# Tuning a nanobody against a Moraxella plasmid stabilization protein

The starting design is a 113-residue nanobody with no reliably predicted position on its target, a plasmid stabilization protein from Moraxella. Every verdict on binding here comes from a predicted interface, so structures and outcomes alike are computed, not measured.

The target sequence, possibly a single domain of the protein: MSDYHIEYSPESQLNLEKIAQYYVDVLGYEQAMNLMERIFVAIDSLSFMPMRCPKVHWHSHIHKLVVPSLPYVAYFTISQNPINRVEILQIMHGSKSDAKLIEHYQGFTAF

The starting nanobody: QVQLQESGGGLVQPGGSLRLSCAASGTTKYYFLRGWYRQAPGKERELVASIIGEILTLYAESVEGRFTISRDNVKNTLYLQMNSLKPEDTAMYYCRDRFRDSWGQGTQVTVSS

Folding the sequences together gives this model.
């Protein structure tokens, strides 16, 4: 079974930058990096069998990963043509409503 | 397992430039959590610059605007471009991989006239 290549959308990159800056401001650099490492390790795990993660109920092609022991959810798509690829669409705090995600990704077709 | 090897240090006059390199060996998908630290004689080791993936760079206030951290993912190498060097930048510079909690052996940078 081949590993999946993980790519980050512009939106997910901005999400990560904001999360990192928040933790730096609140906890300082070293503790912030410890938390960011946990987020990146969790997302990197999607390189192996990403279909193990359930799909969201509002879209036929979007999956989600709950980051272990942290309040973050990564939303992503999986494709196998032409290569095995995971695209991270958004990384959001788990307390946020799905409403904006549903509106933004309505009609989105994974390739 | 990650092994880190720094290079590029040396003696340079004030105002000069150096480019430090940190080559990583072994299989690592977490090279994006790496940074540069330095330790001057009689001082504690301090953060100089850090990069998180390719999207976030952080710098110590004392080097901001003069130093640039970057990476080459194909070569699995982290760089520190140091411009406008000052005597206060004299230190042993270390590369660190935070995920594996690994440090390199260090490379000496000496800035003096």
């Amino acid at each position: 079974m081949s590993d999946y290549h993980i790519e980050y959308s512009p939106e997910s990159q901005l999400n990560l930058e904001k999360i990192a800056q928040y933790y730096v401001d609140v906890l300082g650099y070293e503790q912030a990096m410890n938390l960011m490492e946990r987020i990146f390790v969790a997302i990197d795990s999607l390189s192996f069998m990403p279909m193990r993660c359930p799909k969201v109920h509002w879209h036929s092609h979007i999956h989600k990963l709950v980051v272990p022991s942290l309040p973050y959810v990564a939303y992503f798509t999986i494709s196998q043509n032409p290569i095995n690829r995971v695209e991270i669409l958004q990384i959001m705090h788990g307390s946020k409503s799905d409403a904006k995600l549903i509106e933004h990704y309505q009609g989105f077709t994974a390739f | 397992q990650v092994q880190l090897q720094e290079s590029g240090g040396g003696l340079v006059q004030p105002g000069g430039s150096l480019r430090l390199s940190c080559a990583a060996s072994g299989t690592t998908k977490y090279y994006f959590l790496r940074g540069w630290y330095r330790q001057a004689p009689g001082k504690e080791r301090e953060l100089v610059a850090s990069i998180i993936g390719e999207i976030l760079t952080l710098y110590a206030e004392s080097v901001e605007g003069r130093f640039t951290i970057s990476r080459d993912n194909v070569k699995n190498t982290l760089y520190l471009q140091m411009n406008s060097l000052k005597p206060e930048d004299t230190a042993m510079y270390y590369c660190r991989d935070r995920f594996r909690d690994s440090w390199g052996q260090g490379t000496q940078v000496t800035v003096s006239s």

Each variant is made from, and compared with, the best design so far, called the parent sequence. Numbering runs sequentially along each chain and follows no antibody scheme.

## 1. S50K

S50K, in CDR2, is predicted to weaken binding. A small hydroxyl side chain becomes long and positively charged, but neither version settles on the target, so no contact explains the loss. Ser50 stays.

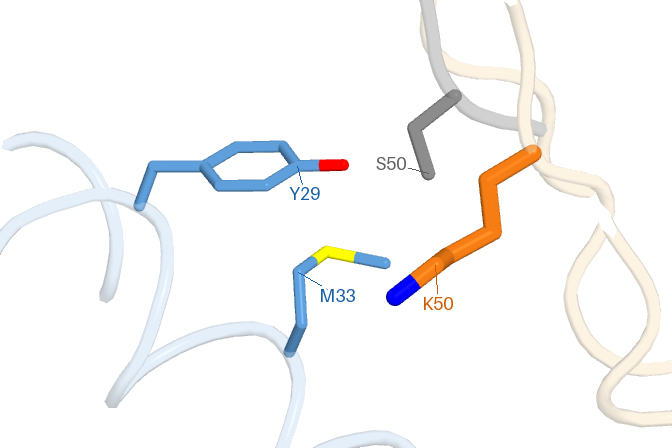
S50K, with the old side chain in gray, the new one in orange, and target Tyr29 and Met33 in blue. The close-ups each come from a single predicted structure, whose polar contacts are dashed; the text counts only contacts that most of the models share.

## 2. K29P and R98A

Pairing K29P in CDR1 with R98A in CDR3 gives a poorer predicted binder. Two positive charges go and proline restricts the backbone, but without a dependable pose the cause remains open. Neither mutation is kept.

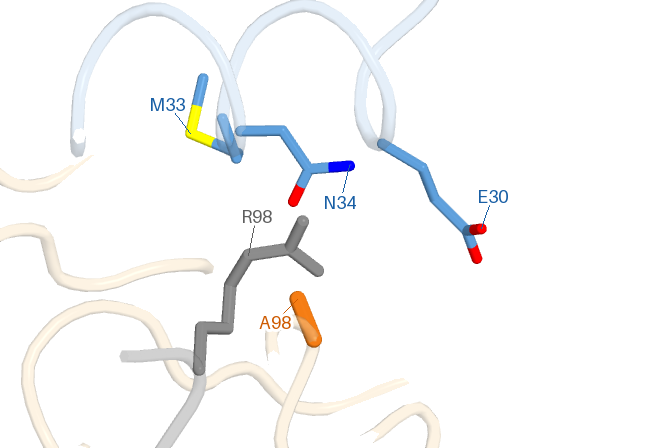
R98A beside target Glu30, Met33 and Asn34.

## 3. Y30S and F32L

Y30S and F32L leave predicted binding about the same. Removing these aromatic rings from CDR1 does nothing to resolve the nanobody's placement, and the parent sequence stands.

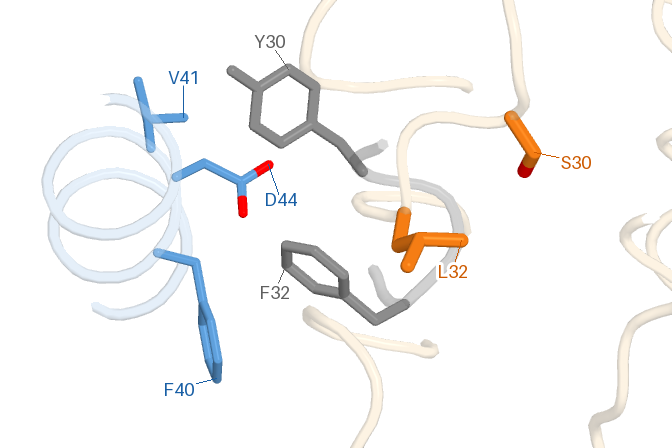
F32L and Y30S with target Phe40, Val41 and Asp44.

## 4. F32P and I52V

F32P in CDR1 and I52V in CDR2 together make no appreciable difference to predicted binding. One loop gains a proline and the other loses a single carbon, yet the pose is still uncertain. The pair is set aside.

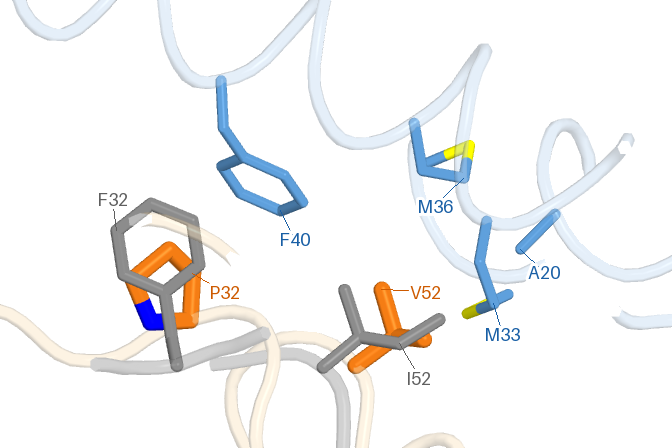
I52V and F32P with target Ala20, Met33, Met36 and Phe40.

## 5. Y30F and I55L

With Y30F in CDR1 and I55L in CDR2, predicted binding is essentially unchanged. Both are conservative, dropping a hydroxyl and moving a branch point. No clear docking emerges, so the starting design remains the parent sequence.

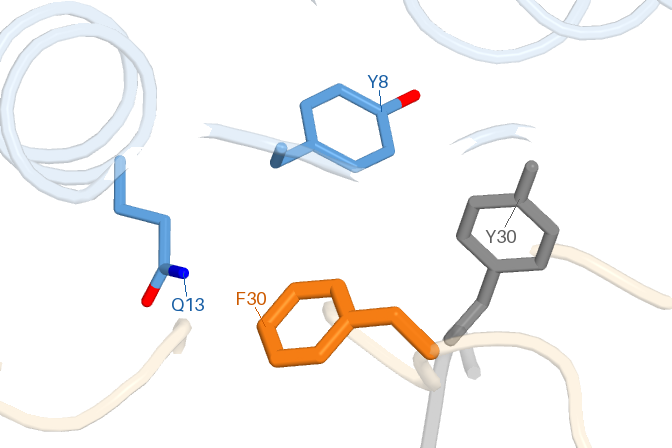
Y30F near target Tyr8 and Gln13, with the old binder laid onto the new pose.

## 6. Y30R and I52V

The variant carrying Y30R and I52V is a better predicted binder and becomes the parent sequence. A defined pose now appears, with the nanobody's Val52 against Met36 and Phe40 on a target helix, a natural hydrophobic match. Arg30, in CDR1, finds no lasting partner.

It is tempting to credit the valine, but I52V brought no gain alongside F32P. The improvement belongs to the pair.

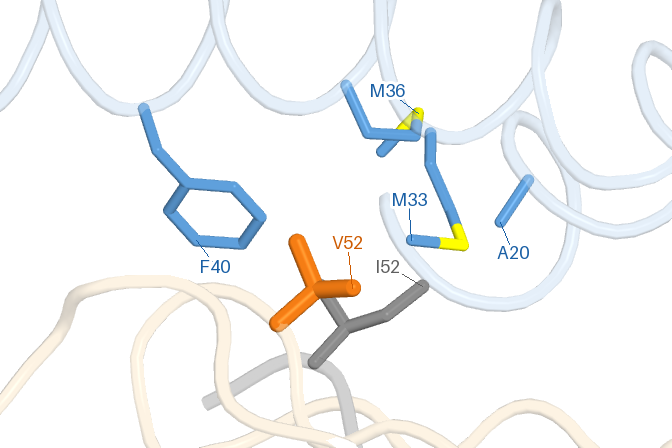
I52V with target Ala20, Met33, Met36 and Phe40.

## 7. R98G

R98G makes a poorer predicted binder. In the parent sequence, Arg98 of CDR3 forms salt bridges with target Glu30 and Glu37, hydrogen bonds to Asn34 and rests against Met33. Glycine has no side chain to do this work, and the pose becomes uncertain. Arginine, which is retained, probably anchors the loop to this acidic stretch.

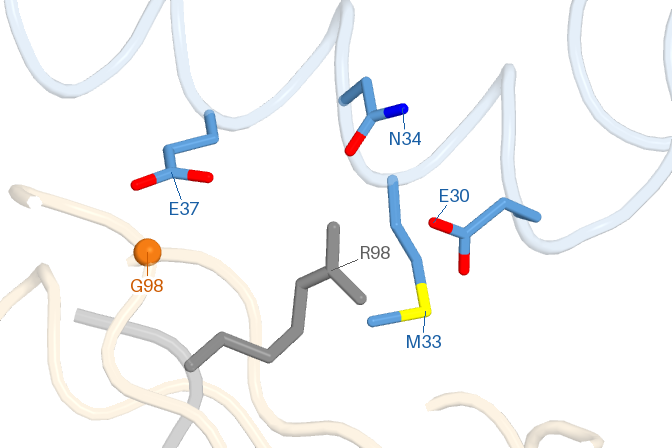
R98G with target Glu30, Met33, Asn34 and Glu37.

## 8. Y59F

Predicted binding weakens with Y59F in CDR2. The nanobody's Tyr59 makes a backbone hydrogen bond to target Tyr29, whereas the phenylalanine version cannot be placed reliably. Only a side-chain hydroxyl is removed, so that contact does not readily explain the result. Tyr59 stays.

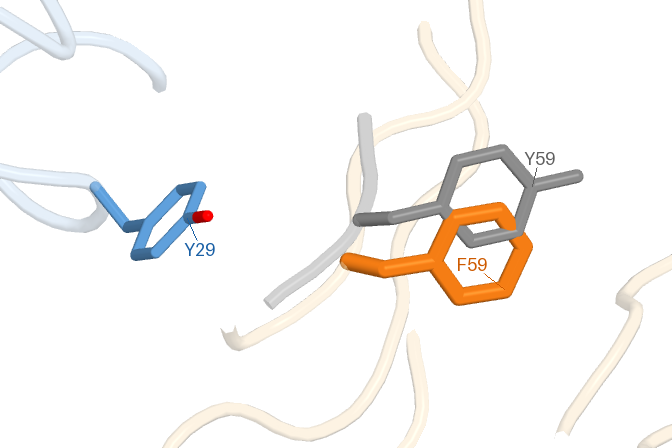
Y59F beside target Tyr29.

## 9. E54P

E54P, in CDR2, is predicted to strengthen binding greatly and is carried forward. Glu54 has no stable contact, while Pro54 nestles against target Tyr8 and Phe40. The nanobody's Leu56 also picks up target Met36.

Proline's nonpolar ring suits aromatic neighbours, and its rigidity may steady the loop. Removing a charge beside a hydrophobic patch could help too.

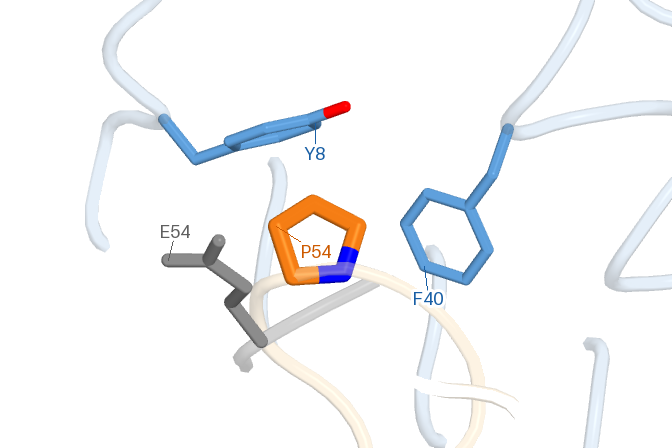
E54P with target Tyr8 and Phe40.

## 10. Y31V and I55S

Combining Y31V in CDR1 with I55S in CDR2 yields a far poorer predicted binder, which is discarded. Ile55 sits among target Tyr8, Gln13, Leu16 and Phe40, while Ser55 instead hydrogen bonds to Glu17. Position 31 makes no consistent contact either way.

The pose shifts. The nanobody's Leu56 leaves target Met36 and Phe40, and its Tyr59 loses the bond to Tyr29. New contacts from binder Arg30, Leu33 and Pro54, to target Asp44, Phe40 and Gln13 respectively, do not compensate. Lost hydrophobic bulk at 55 is a plausible cause, though it is not tested alone.

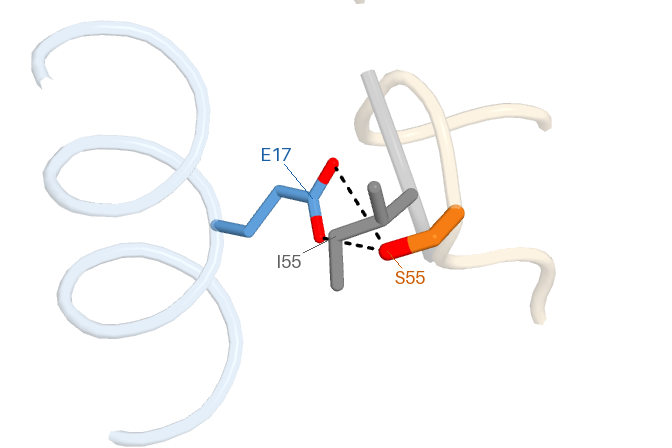
I55S near target Glu17, with the old binder laid onto the new pose.

## 11. L56M and R98E

L56M with R98E is predicted to weaken binding sharply. Met56 keeps the leucine's contacts with target Met36 and Phe40 but trades Glu17 and Ala20 for Leu16, which the nanobody's Ile55 no longer reaches. Glu98 holds none of arginine's contacts, and target Glu30 and Glu37 probably repel it. Either mutation may contribute, and both are dropped.

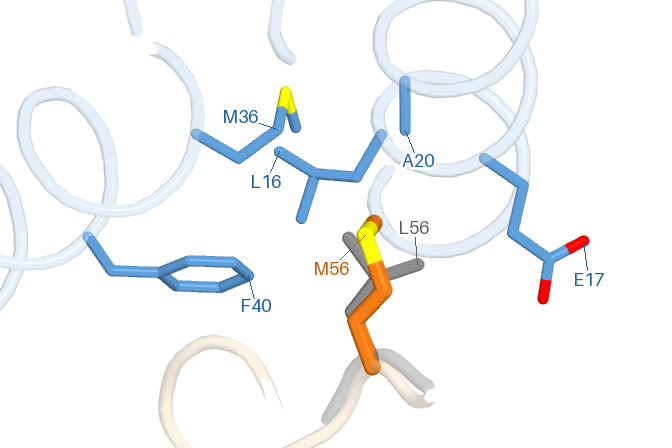
L56M with target Leu16, Glu17, Ala20, Met36 and Phe40.

## 12. Y31V and L33K

Two CDR1 mutations, Y31V and L33K, produce a better predicted binder, and both join the parent sequence. Leu33 merely lies against target Glu37, while Lys33 preserves that packing and adds a salt bridge. Position 31 still has no regular partner, and the nanobody's Arg98 gives up its links to target Glu30 and Asn34.

Matching the glutamate's charge is an appealing explanation, although an indirect effect of Val31 cannot be excluded.

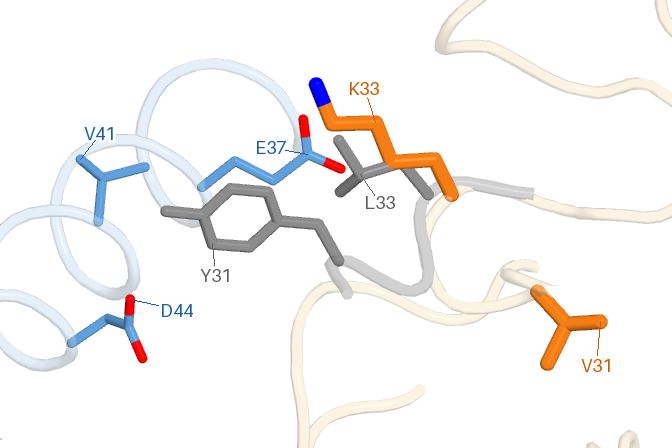
L33K and Y31V with target Glu37, Val41 and Asp44.

## 13. S50D and R98K

Predicted binding falls steeply with S50D and R98K, so neither is kept. Ser50 only grazes target Met33, whereas Asp50 presses against target Tyr29 and hydrogen bonds to it. The nanobody's Leu58 also meets that tyrosine, but its Tyr59 and Glu61 lose their backbone bonds there.

Lys98 keeps the positive charge yet loses the salt bridge to target Glu37, just brushing Tyr29 and Met33. Arginine's reach may matter, as may the rearrangement around the tyrosine.

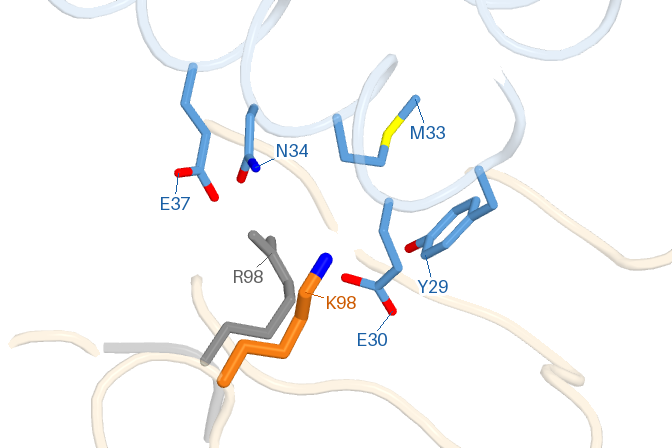
R98K with target Tyr29, Glu30, Met33, Asn34 and Glu37.

## 14. F32G

F32G is neither a better nor a poorer predicted binder. Both residues lack a persistent target contact, which suggests this CDR1 ring is dispensable at the interface. The parent sequence keeps Phe32.

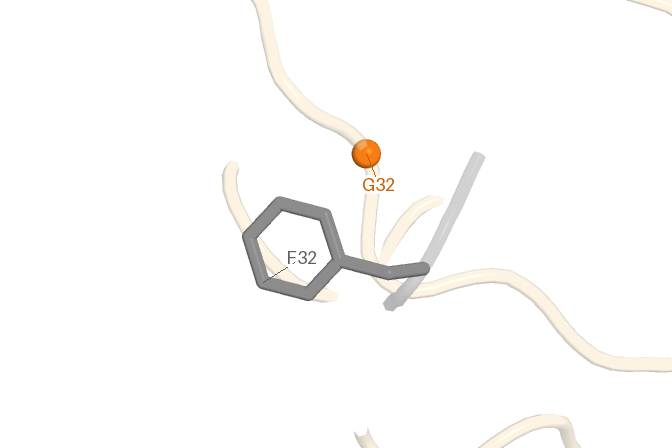
F32G, with the old binder laid onto the new pose and no target residue close enough to draw.

## 15. F32G and R98A

F32G together with R98A is predicted to weaken binding and is not carried forward. Ala98 loses arginine's packing against target Met33 and its salt bridge to Glu37, while binder Glu61 loses its bond to target Tyr29. CDR1 gains contacts: Gly32 skims target Glu37, Arg30 reaches Asp44 and Ser47, and Val31 meets Val41.

Because F32G alone is neutral, the loss points to R98A.

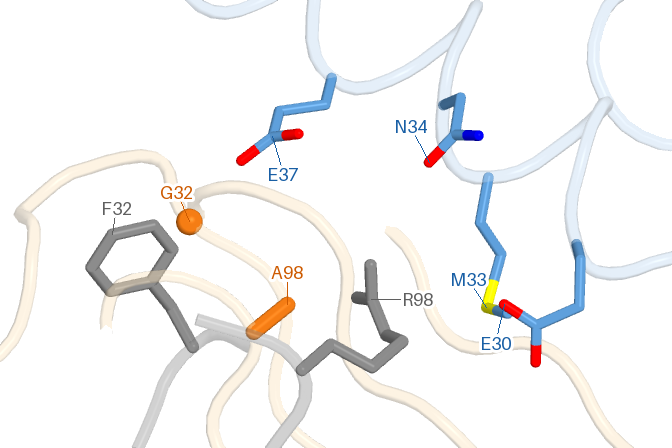
R98A and F32G with target Glu30, Met33, Asn34 and Glu37.

## 16. S50L and L56R

S50L and L56R, both in CDR2, make a much poorer predicted binder, and the parent sequence stands. In a different pose, Leu50 spreads across target Met33, Met36, Glu37 and Phe40, far beyond serine's light touch. Arg56 abandons leucine's contacts with target Met36 and Phe40, forming a salt bridge and backbone hydrogen bond with Glu17 and engaging Gln21.

The larger residue at 50 may displace the loop, or the charge at 56 may pull it off the hydrophobic patch.

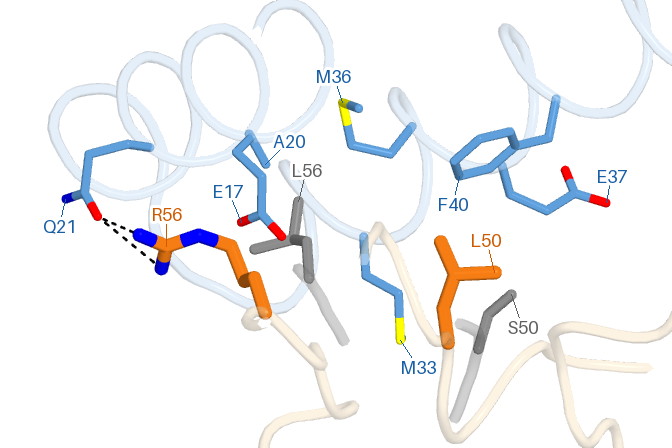
L56R and S50L with target Glu17, Gln21, Met33, Met36, Glu37 and Phe40, the old binder laid onto the new pose.

## The best design and what the target wants

Variant 12 is the best overall, carrying Y30R, Y31V, L33K, I52V and E54P. It is a far better predicted binder than the start, with a confidently modelled interface on a mostly helical site.

Its sequence: QVQLQESGGGLVQPGGSLRLSCAASGTTKRVFKRGWYRQAPGKERELVASIVGPILTLYAESVEGRFTISRDNVKNTLYLQMNSLKPEDTAMYYCRDRFRDSWGQGTQVTVSS

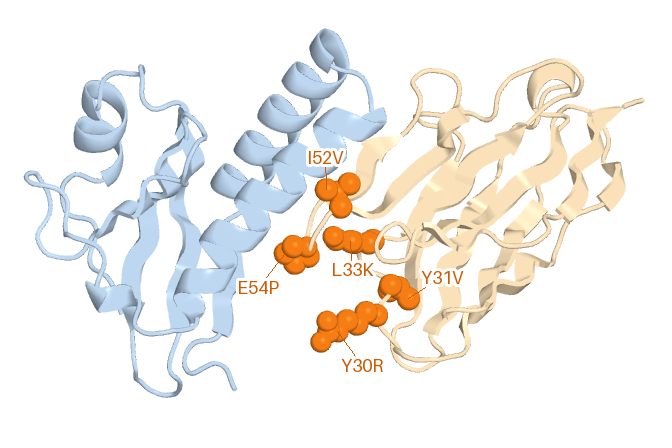
The whole final complex, with the target in pale blue, the binder in pale orange and side chains that differ from the start as orange spheres.

The predictions favor a nonpolar CDR2. Pro54, Ile55 and Leu56 gather around target Phe40 and extend to Tyr8, Leu16 and Met36, while Val52 now lies against Met33 and Glu37. Proline at 54 is the one gain traced to a single mutation.

Beside that patch, they favor positive side chains facing the target's glutamates: Lys33 and Arg98 at Glu37, and Arg96 at Glu30. The nanobody's Tyr37 also hydrogen bonds to Glu30, its Leu47 covers target Tyr29 and Met33, and its Tyr59 and Glu61 make backbone bonds to Tyr29. Binder positions 30 to 32 hold no steady contacts in this pose.

The predictions disfavor replacing Arg98 or removing the hydroxyl of Tyr59. On the evidence of paired mutations, they also disfavor polar or charged residues at 55 and 56, and every variant that enlarges Ser50 fares worse. New contacts that come at the cost of the CDR2 packing or the arginine's salt bridge to Glu37 are predicted to be a poor trade.